The site on corrinoid adenosyltransferase posed a mixed chemical problem. A loop presented nonpolar side chains and exposed backbone groups, while the neighbouring helices carried both acidic and basic residues. A binder had to cover the nonpolar surface without leaving polar groups stranded from water.

Target sequence: MPRLTRITTRKGDDGSTSLAGGQRIPKDAARIEACGTVDELNSVLGAVRAARPCAVVDAALARVQNDLFYLGCDLCYREDDKNKPLPTIESRHIERLESEQERLLAQLEPLANFVLPGGTPAAAQLHVARTVCRRAERRVVALARGEKIGPHAIPYLNRLGDLLFTLARCENREAGFADELWDSRR

Starting minibinder, 65 residues: MKNYTLEEMKEFLYSIVDGLPDDMRSQFYHSIKRLNEKQAIKMGETLAEVFEGTELEEKIKKFLE

This is the structural model for those sequences.
């Protein structure tokens, strides 16, 4: 059999792609949607950081971006294919989000009105990231209905959505920008 | 005198907020623990405005009386 090194490859042209374990599945399969949405979330966080948020927000996002890379790896392997050490999301990553959330909330006034998303460019993009995070969570939930997944992916994304909202509030406060509140009577 | 303590108001607010979609819920959920009485009444008023015209509006308003 000839050794075949193709001059060009068209992998993916047929609407399929590979899982990290080498399986070929349609690009819109639930696992690929979940992984792709986590990748999109991480890209949006990069855009937030490019808008130069305050140091506390930037540091938090740097840690989250590292976690999301490992979360994407966790999701791309089927559970039955995890026969070697892999980066995974663990309970300690969730606990770190919860701890950071509490520390940040202690510096903010409790809300009694809904906040309209917006503010500085970084805060507005944090609100976009929050909504992408909620969509990533829904995609992972959909995946979990049909396939086994690790136990920490959904809780991590759930906590991250809450943290991104809080970071947007922190960013606006640090910049001296008051959050705009919903007013049903206007 | 009011019919409900601050802690009873917070429990009521949790029950309403827990039923909201994730993005609306997360705005209020983490604040409820730290509300004073005036802030709890204000949150209840905001929620009543959200549910204007529904049975839930009436339930919230009756609780806050």
């Amino acid at each position: 059999m000839p050794r075949l090194t193709r001059i060009t490859t068209r992998k993916g042209d047929d609407g399929s792609t590979s899982l990290a374990g080498g399986q070929r599945i349609p690009k819109d399969a639930a696992r690929i949607e979940a992984c792709g949405t986590v990748d999109e979330l991480n890209s949006v966080l990069g855009a937030v950081r490019a808008a130069r948020p305050c140091a506390v927000v930037d540091a938090a996002l740097a840690r989250v971006q590292n976690d999301l890379f490992y979360l994407g790896c966790d999701l791309c392997y089927r559970e039955d294919d995890k026969n070697k050490p892999l980066p995974t999301i663990e309970s300690r990553h969730i606990e770190r989000l919860e701890s950071e959330q509490e520390r940040l909330l202690a510096q903010l006034e409790p809300l009694a009105n809904f906040v309209l998303p917006g503010g500085t460019p970084a805060a507005a993009q944090l609100h976009v990231a929050r909504t992408v995070c909620r969509r990533a969570e829904r995609r992972v939930v959909a995946l979990a209905r049909g396939e086994k997944i690790g136990p920490h992916a959904i809780p991590y994304l759930n906590r991250l959505g809450d943290l991104l909202f809080t970071l947007a509030r922190c960013e606006n406060r640090e910049a001296g920008f008051a959050d705009e509140l919903w007013d049903s009577r206007r | 005198m009011k019919n409900y303590t601050l802690e009873e108001m917070k429990e009521f607010l949790y029950s309403i907020v827990d039923g909201l979609p994730d993005d609306m819920r997360s705005q209020f959920y983490h604040s409820i623990k730290r509300l004073n009485e005036k802030q709890a009444i204000k949150m209840g008023e905001t929620l009543a405005e959200v549910f204007e015209g529904t049975e839930l509006e009436e339930k919230i308003k009756k609780f806050l009386e």

All structures and binding outcomes described here were predicted by computer, not measured. The binder met the target mainly through its second and third helices. Each variant was made from the best design so far, called the template, and compared with it. Every swap was in the binder.

## Variant 1: S31→Y

The swap S31→Y replaced a helix 2 serine that lay against target P110 and L111 and hydrogen-bonded to the L111 backbone. Predicted affinity stood far below that of the template, the starting design. No reliable bound arrangement emerged. The phenol ring was probably too large for a position so close to the target loop.

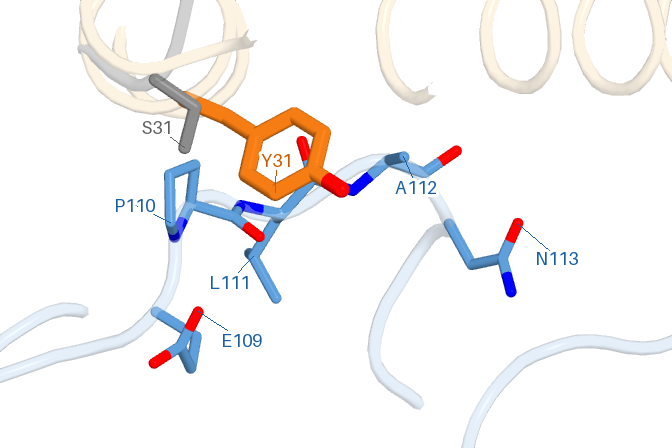
S31→Y laid onto the template's pose, with the old side chain in gray, the new one in orange and target residues E109 to N113 in blue. Only one of the repeated predictions is pictured each time, with dashes for its possible hydrogen bonds; the description keeps to bonds found in a majority of the models.

## Variant 2: M43→K

In helix 3, M43→K changed a methionine that rested on target A112. Modeling suggested that the swap greatly loosened binding, and the template was kept. The lysine's contacts could not be assigned with confidence. A plausible cost was the partial burial of a charge beside an alanine that could not compensate for it.

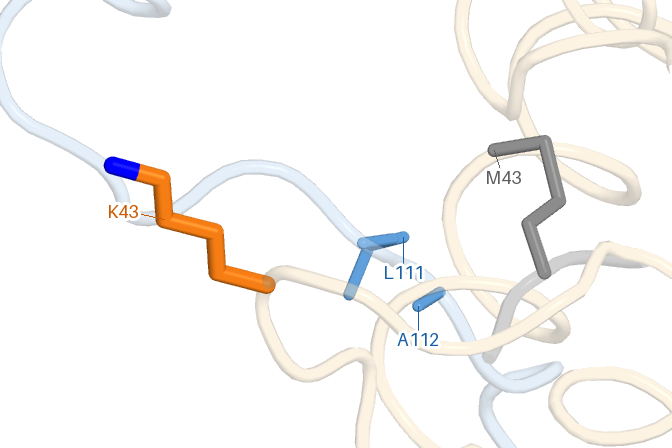
M43→K laid onto the template's pose, beside target L111 and A112.

## Variant 3: S31→G

S31→G removed the side chain that touched target P110 and L111 and bonded to the L111 backbone. The computed outcome was about flat for binding, and the serine stayed. G31 only grazed target P110, while binder L35 gained contact with that proline. The serine's hydrogen bond therefore appeared dispensable, although the added packing may have offset its loss.

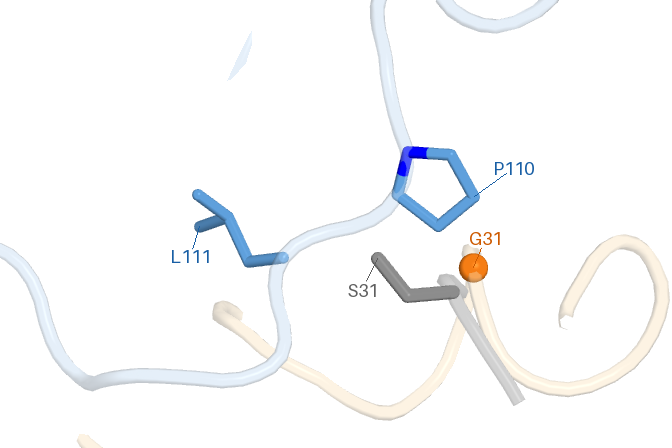
S31→G beside target P110 and L111.

## Variant 4: Q39→K, K42→R, G44→A and T46→V

This variant combined Q39→K, K42→R, G44→A and T46→V, all in helix 3. Q39 had brushed target E109, P110 and A112, K42 had rested on A112, and G44 had no consistent target contact. T46 had hydrogen-bonded to target N113 and the A112 backbone while lying against F114 and W182.

Introduced together, the swaps improved predicted binding, and the variant became the template. K39 formed a salt bridge with target E109, bonded to the P110 backbone and touched A112. R42 remained on target A112, and A44 stayed clear of the target. V46 gave up the threonine's hydrogen bonds but packed against target N113, F114 and W182. The new charge pair, a more nonpolar surface against the aromatic rings and alanine's preference for helices could each have helped, but this variant did not separate them.

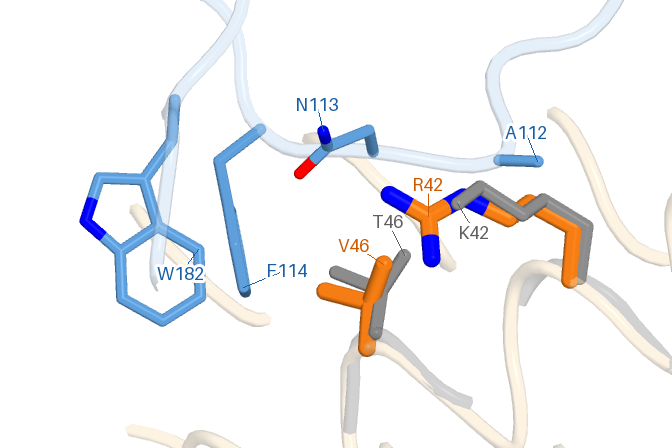
T46→V and K42→R with target A112, N113, F114 and W182.

## Variant 5: S26→K, S31→M, M43→Y and V46→L

S26→K and S31→M in helix 2 were combined with M43→Y and V46→L in helix 3. S26 had hydrogen-bonded to target R134, and S31 had met target P110 and L111. M43 had touched target A112, and V46 had covered target N113, F114 and W182.

Predicted affinity fell far below the template's, and no swap was retained. The model found no dependable placement for the binder. Every replacement was larger, so crowding was a likely cause, and a lysine near target R134 may have added repulsion.

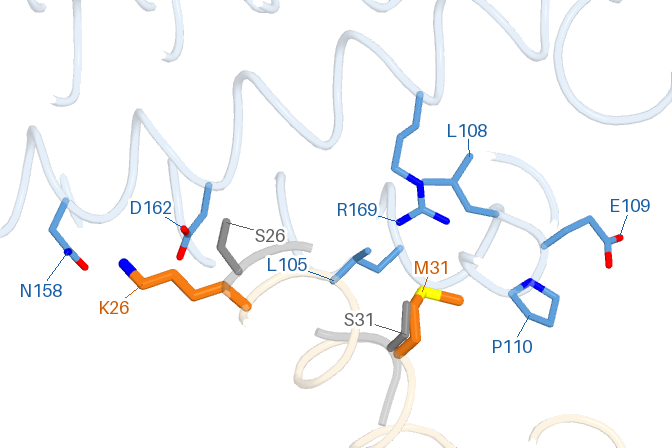
S31→M and S26→K with target residues including L105, P110, D162 and R169.

## Variant 6: L35→I

L35→I altered the loop between helices 2 and 3, where the leucine made only glancing contact with target P110 and L111. The modeled complex suggested tighter binding, and the swap was carried forward. I35 settled against target P110, as did binder K39. Binder R34 left target P110 and the L108 backbone to form a salt bridge with E102 and touch A106, while binder E49 lost its packing against target W182. Since leucine and isoleucine are isomers, the gain probably came from shape, with branching nearer the backbone repositioning the loop.

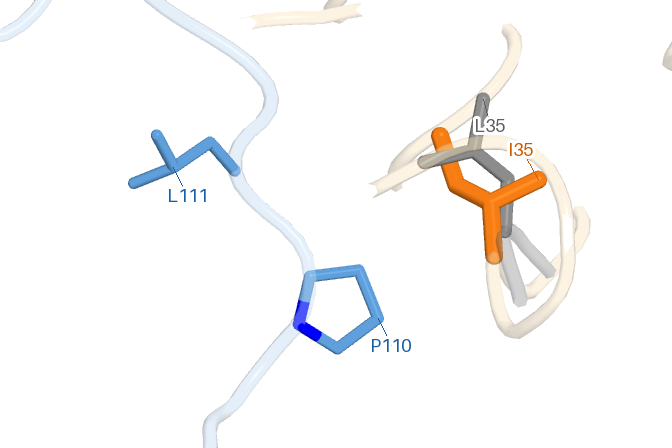
L35→I beside target P110 and L111.

## Variant 7: L20→Y, D23→E, R34→L and V50→T

The loop swaps L20→Y and R34→L accompanied D23→E in helix 2 and V50→T in helix 3. L20 had skimmed target F114, and V50 had packed against target F114 and W182. D23 had formed salt bridges with target R130 and R134, while R34 had paired with target E102 and touched A106.

The computed outcome was strongly negative for binding, and the template was unchanged. No trustworthy complex was obtained. Possible causes included the loss of the arginine's charge, a displaced carboxylate at position 23 and new hydroxyl groups beside the aromatic patch, but none was isolated.

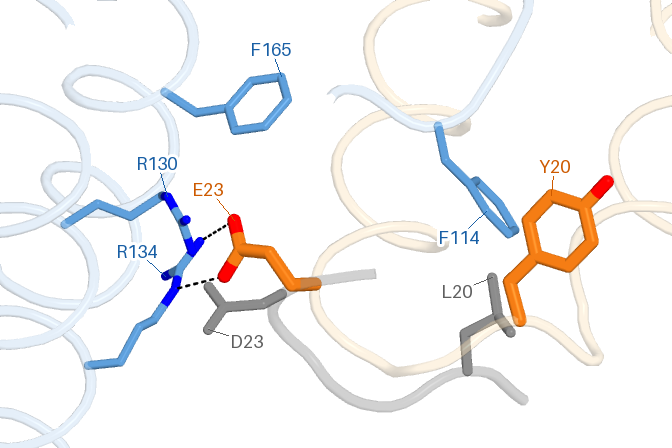
D23→E and L20→Y with target F114, R130, R134 and F165.

## Variant 8: S31→Q, R34→K, K39→R and R42→N

This variant carried S31→Q in helix 2, R34→K in the following loop, and K39→R and R42→N in helix 3. S31 had fitted against target P110 and L111. R34 and K39 had paired with target E102 and E109, respectively, and R42 had rested on target A112.

Together, the swaps severely impaired predicted binding and were discarded. The bound geometry was too uncertain to interpret. Positions 34 and 39 kept their charge, and the larger residue at position 31 was a reasonable suspect given variant 1, though the other swaps could not be excluded.

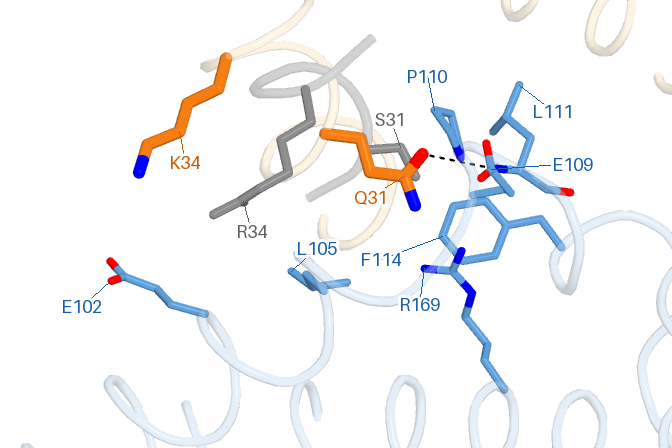
S31→Q and R34→K with target residues including E102, L105, P110 and L111.

## Variant 9: S31→P

S31→P put proline in place of the helix 2 serine that bonded to the backbone of target L111 and touched P110. Expected affinity stood far below that of the template, which was kept. The variant had no well-defined binding mode. Proline lacks the amide hydrogen used in helical hydrogen bonding, so it may have distorted the helix, and its ring may have crowded the target loop.

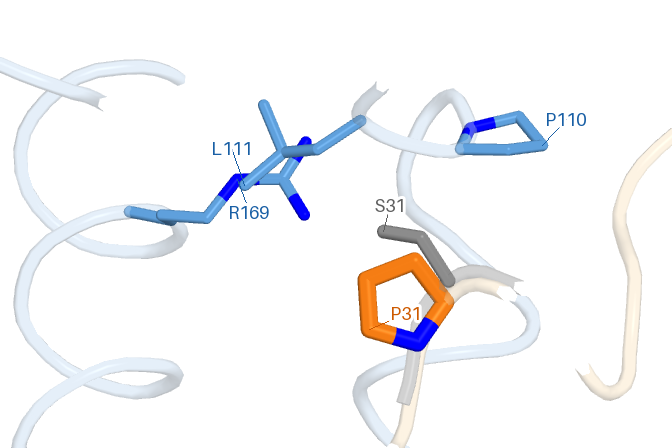
S31→P with target P110, L111 and R169.

## Variant 10: M24→D

M24→D replaced a helix 2 methionine that lay against target F114. The modeled complex indicated looser binding, and the methionine was retained. D24 still touched target F114, but binder Q27 lost both its contact with that ring and its hydrogen bond to the target V115 backbone. Binder S26 switched its hydrogen bond from target R134 to D162. A short, charged side chain probably suited the aromatic surface poorly and shifted its neighbours along the helix.

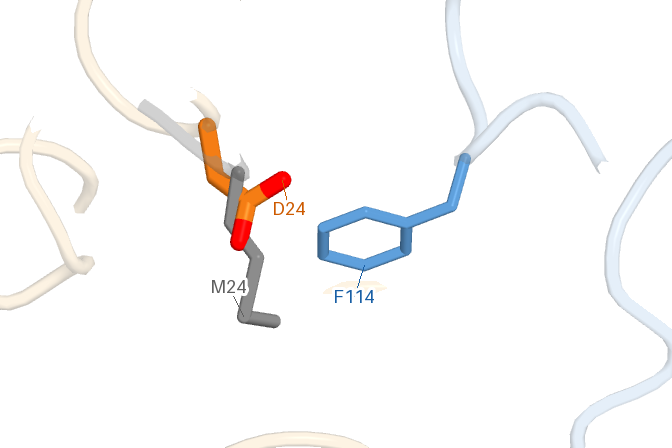
M24→D beside target F114.

## Variant 11: L20→F, D23→N, Q27→K and H30→K

L20→F in the loop was joined by D23→N, Q27→K and H30→K in helix 2. L20 had lightly touched target F114, and D23 had paired with target R130 and R134. Q27 had contacted target F114, F165 and the V115 backbone, while H30 had lain against target L105 and hydrogen-bonded to D162.

Computed against the template, the outcome was sharply negative for binding, and the variant was dropped. No credible interface was predicted. Removing an acid and adding lysines near the target's arginines probably worsened the charge match, although the share of each swap remained unknown.

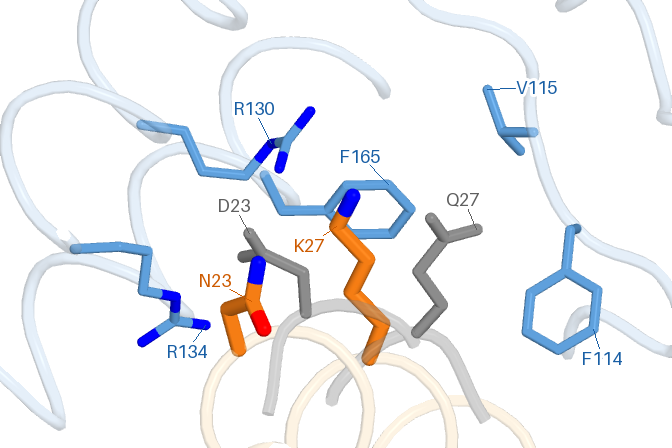
Q27→K and D23→N laid onto the template's pose, with target F114, V115, R130, R134 and F165.

## Variant 12: K39→Q

K39→Q restored the starting residue in helix 3. The lysine had formed a salt bridge with target E109, bonded to the P110 backbone and packed against P110 and A112. In this binder, the swap impaired predicted binding, so the lysine stayed. Q39 barely reached those target residues, and binder R34 lost its contacts with target E102 and A106, although binder E49 regained target W182. This reversal isolated one swap from variant 4 and supported a contribution from K39, probably through its charge and reach.

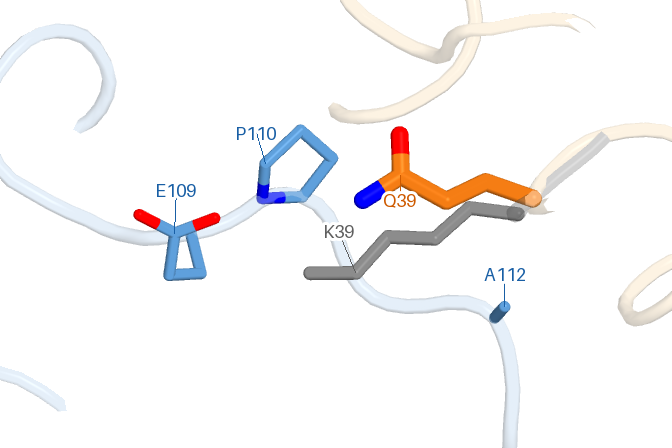
K39→Q with target E109, P110 and A112.

## Variant 13: F28→L

F28→L exchanged a helix 2 phenylalanine that lay across target A112, N113 and F114. Predicted affinity stood above that of the template, and the variant took its place. L28 kept contact with target N113 and F114 but no longer packed against A112. No new contact explained the gain. The smaller nonpolar side chain may simply have fitted the target loop with less strain.

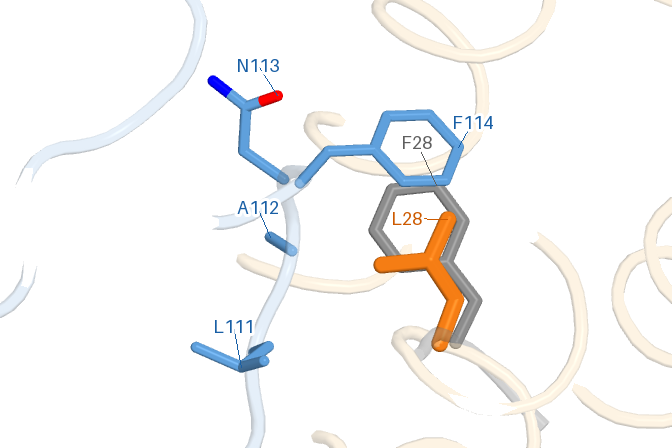
F28→L with target L111, A112, N113 and F114.

## Variant 14: S31→V

S31→V changed the helix 2 serine, which still met target P110 and L111 and bonded to the L111 backbone. Modeling suggested much looser binding, and the template was retained. The binder could not be placed reliably. Since glycine had been tolerated, the branched bulk of valine was a likelier cause than the missing hydroxyl.

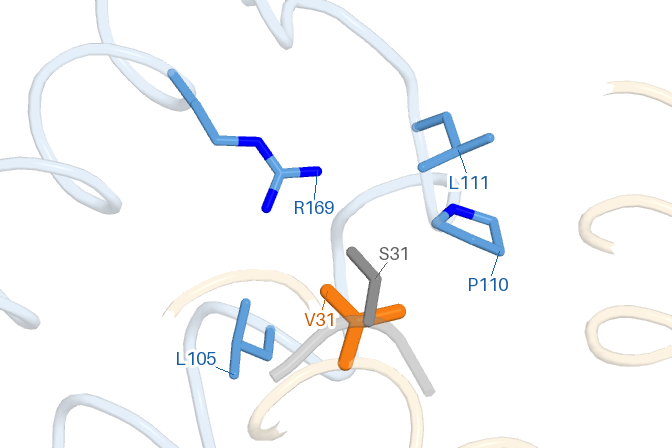
S31→V with target L105, P110, L111 and R169.

## Variant 15: P21→D

P21→D replaced a proline in the loop before helix 2 that had no persistent contact with the target. The computed outcome was essentially flat for binding, and the swap was not adopted. D21 likewise found no stable partner, consistent with a position outside the working interface.

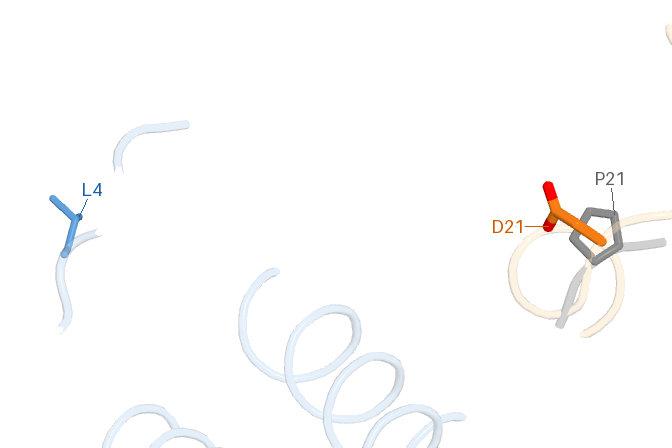
P21→D with target L4.

## The resulting design

The best design overall was variant 13, whose predicted binding was far better than that of the starting design and whose interface was modeled with confidence. It carried F28→L, L35→I, Q39→K, K42→R, G44→A and T46→V.

Final sequence: MKNYTLEEMKEFLYSIVDGLPDDMRSQLYHSIKRINEKKAIRMAEVLAEVFEGTELEEKIKKFLE

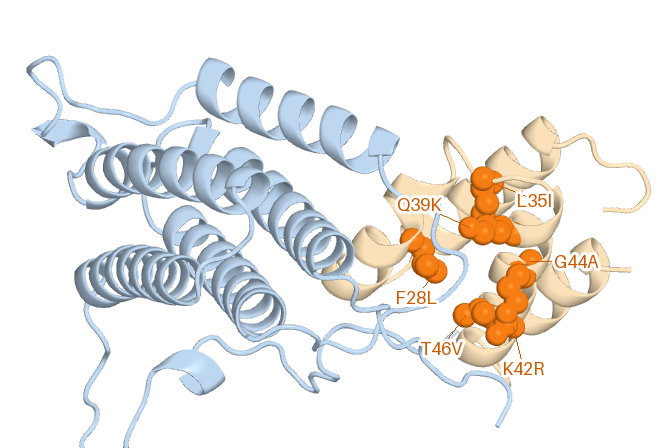
The whole final complex, with the target in pale blue, the binder in pale orange and the side chains that differ from the start as orange spheres.

## What the predictions favored

The predictions favored nonpolar side chains of moderate size over target A112 to F114 and W182, supplied by binder L20, M24, L28, M43, V46 and V50. Leucine was preferred to phenylalanine at position 28. Charge within this patch was disfavored, plainly for aspartate at 24 and severely for lysine at 43.

Around the patch, the favored design matched the target's polar groups. Binder K39 paired with target E109, binder K33 and R34 with target E102, and binder D23 with target R130 and R134. Binder S26, Q27 and H30 hydrogen-bonded to target R134, the V115 backbone and D162, respectively. Of these binder residues, only K39 was tested alone. In the nearby binder loop, isoleucine was preferred to leucine at 35, perhaps indirectly, since it was not among the final model's steady contacts.

The clearest constraint lay at binder position 31, facing target P110 and L111. Serine and glycine were tolerated, whereas tyrosine, proline and valine each sharply reduced predicted binding, as did combinations containing methionine or glutamine. The predictions thus favored keeping this position very small, the central patch nonpolar, and positive charge within reach of the target's glutamates.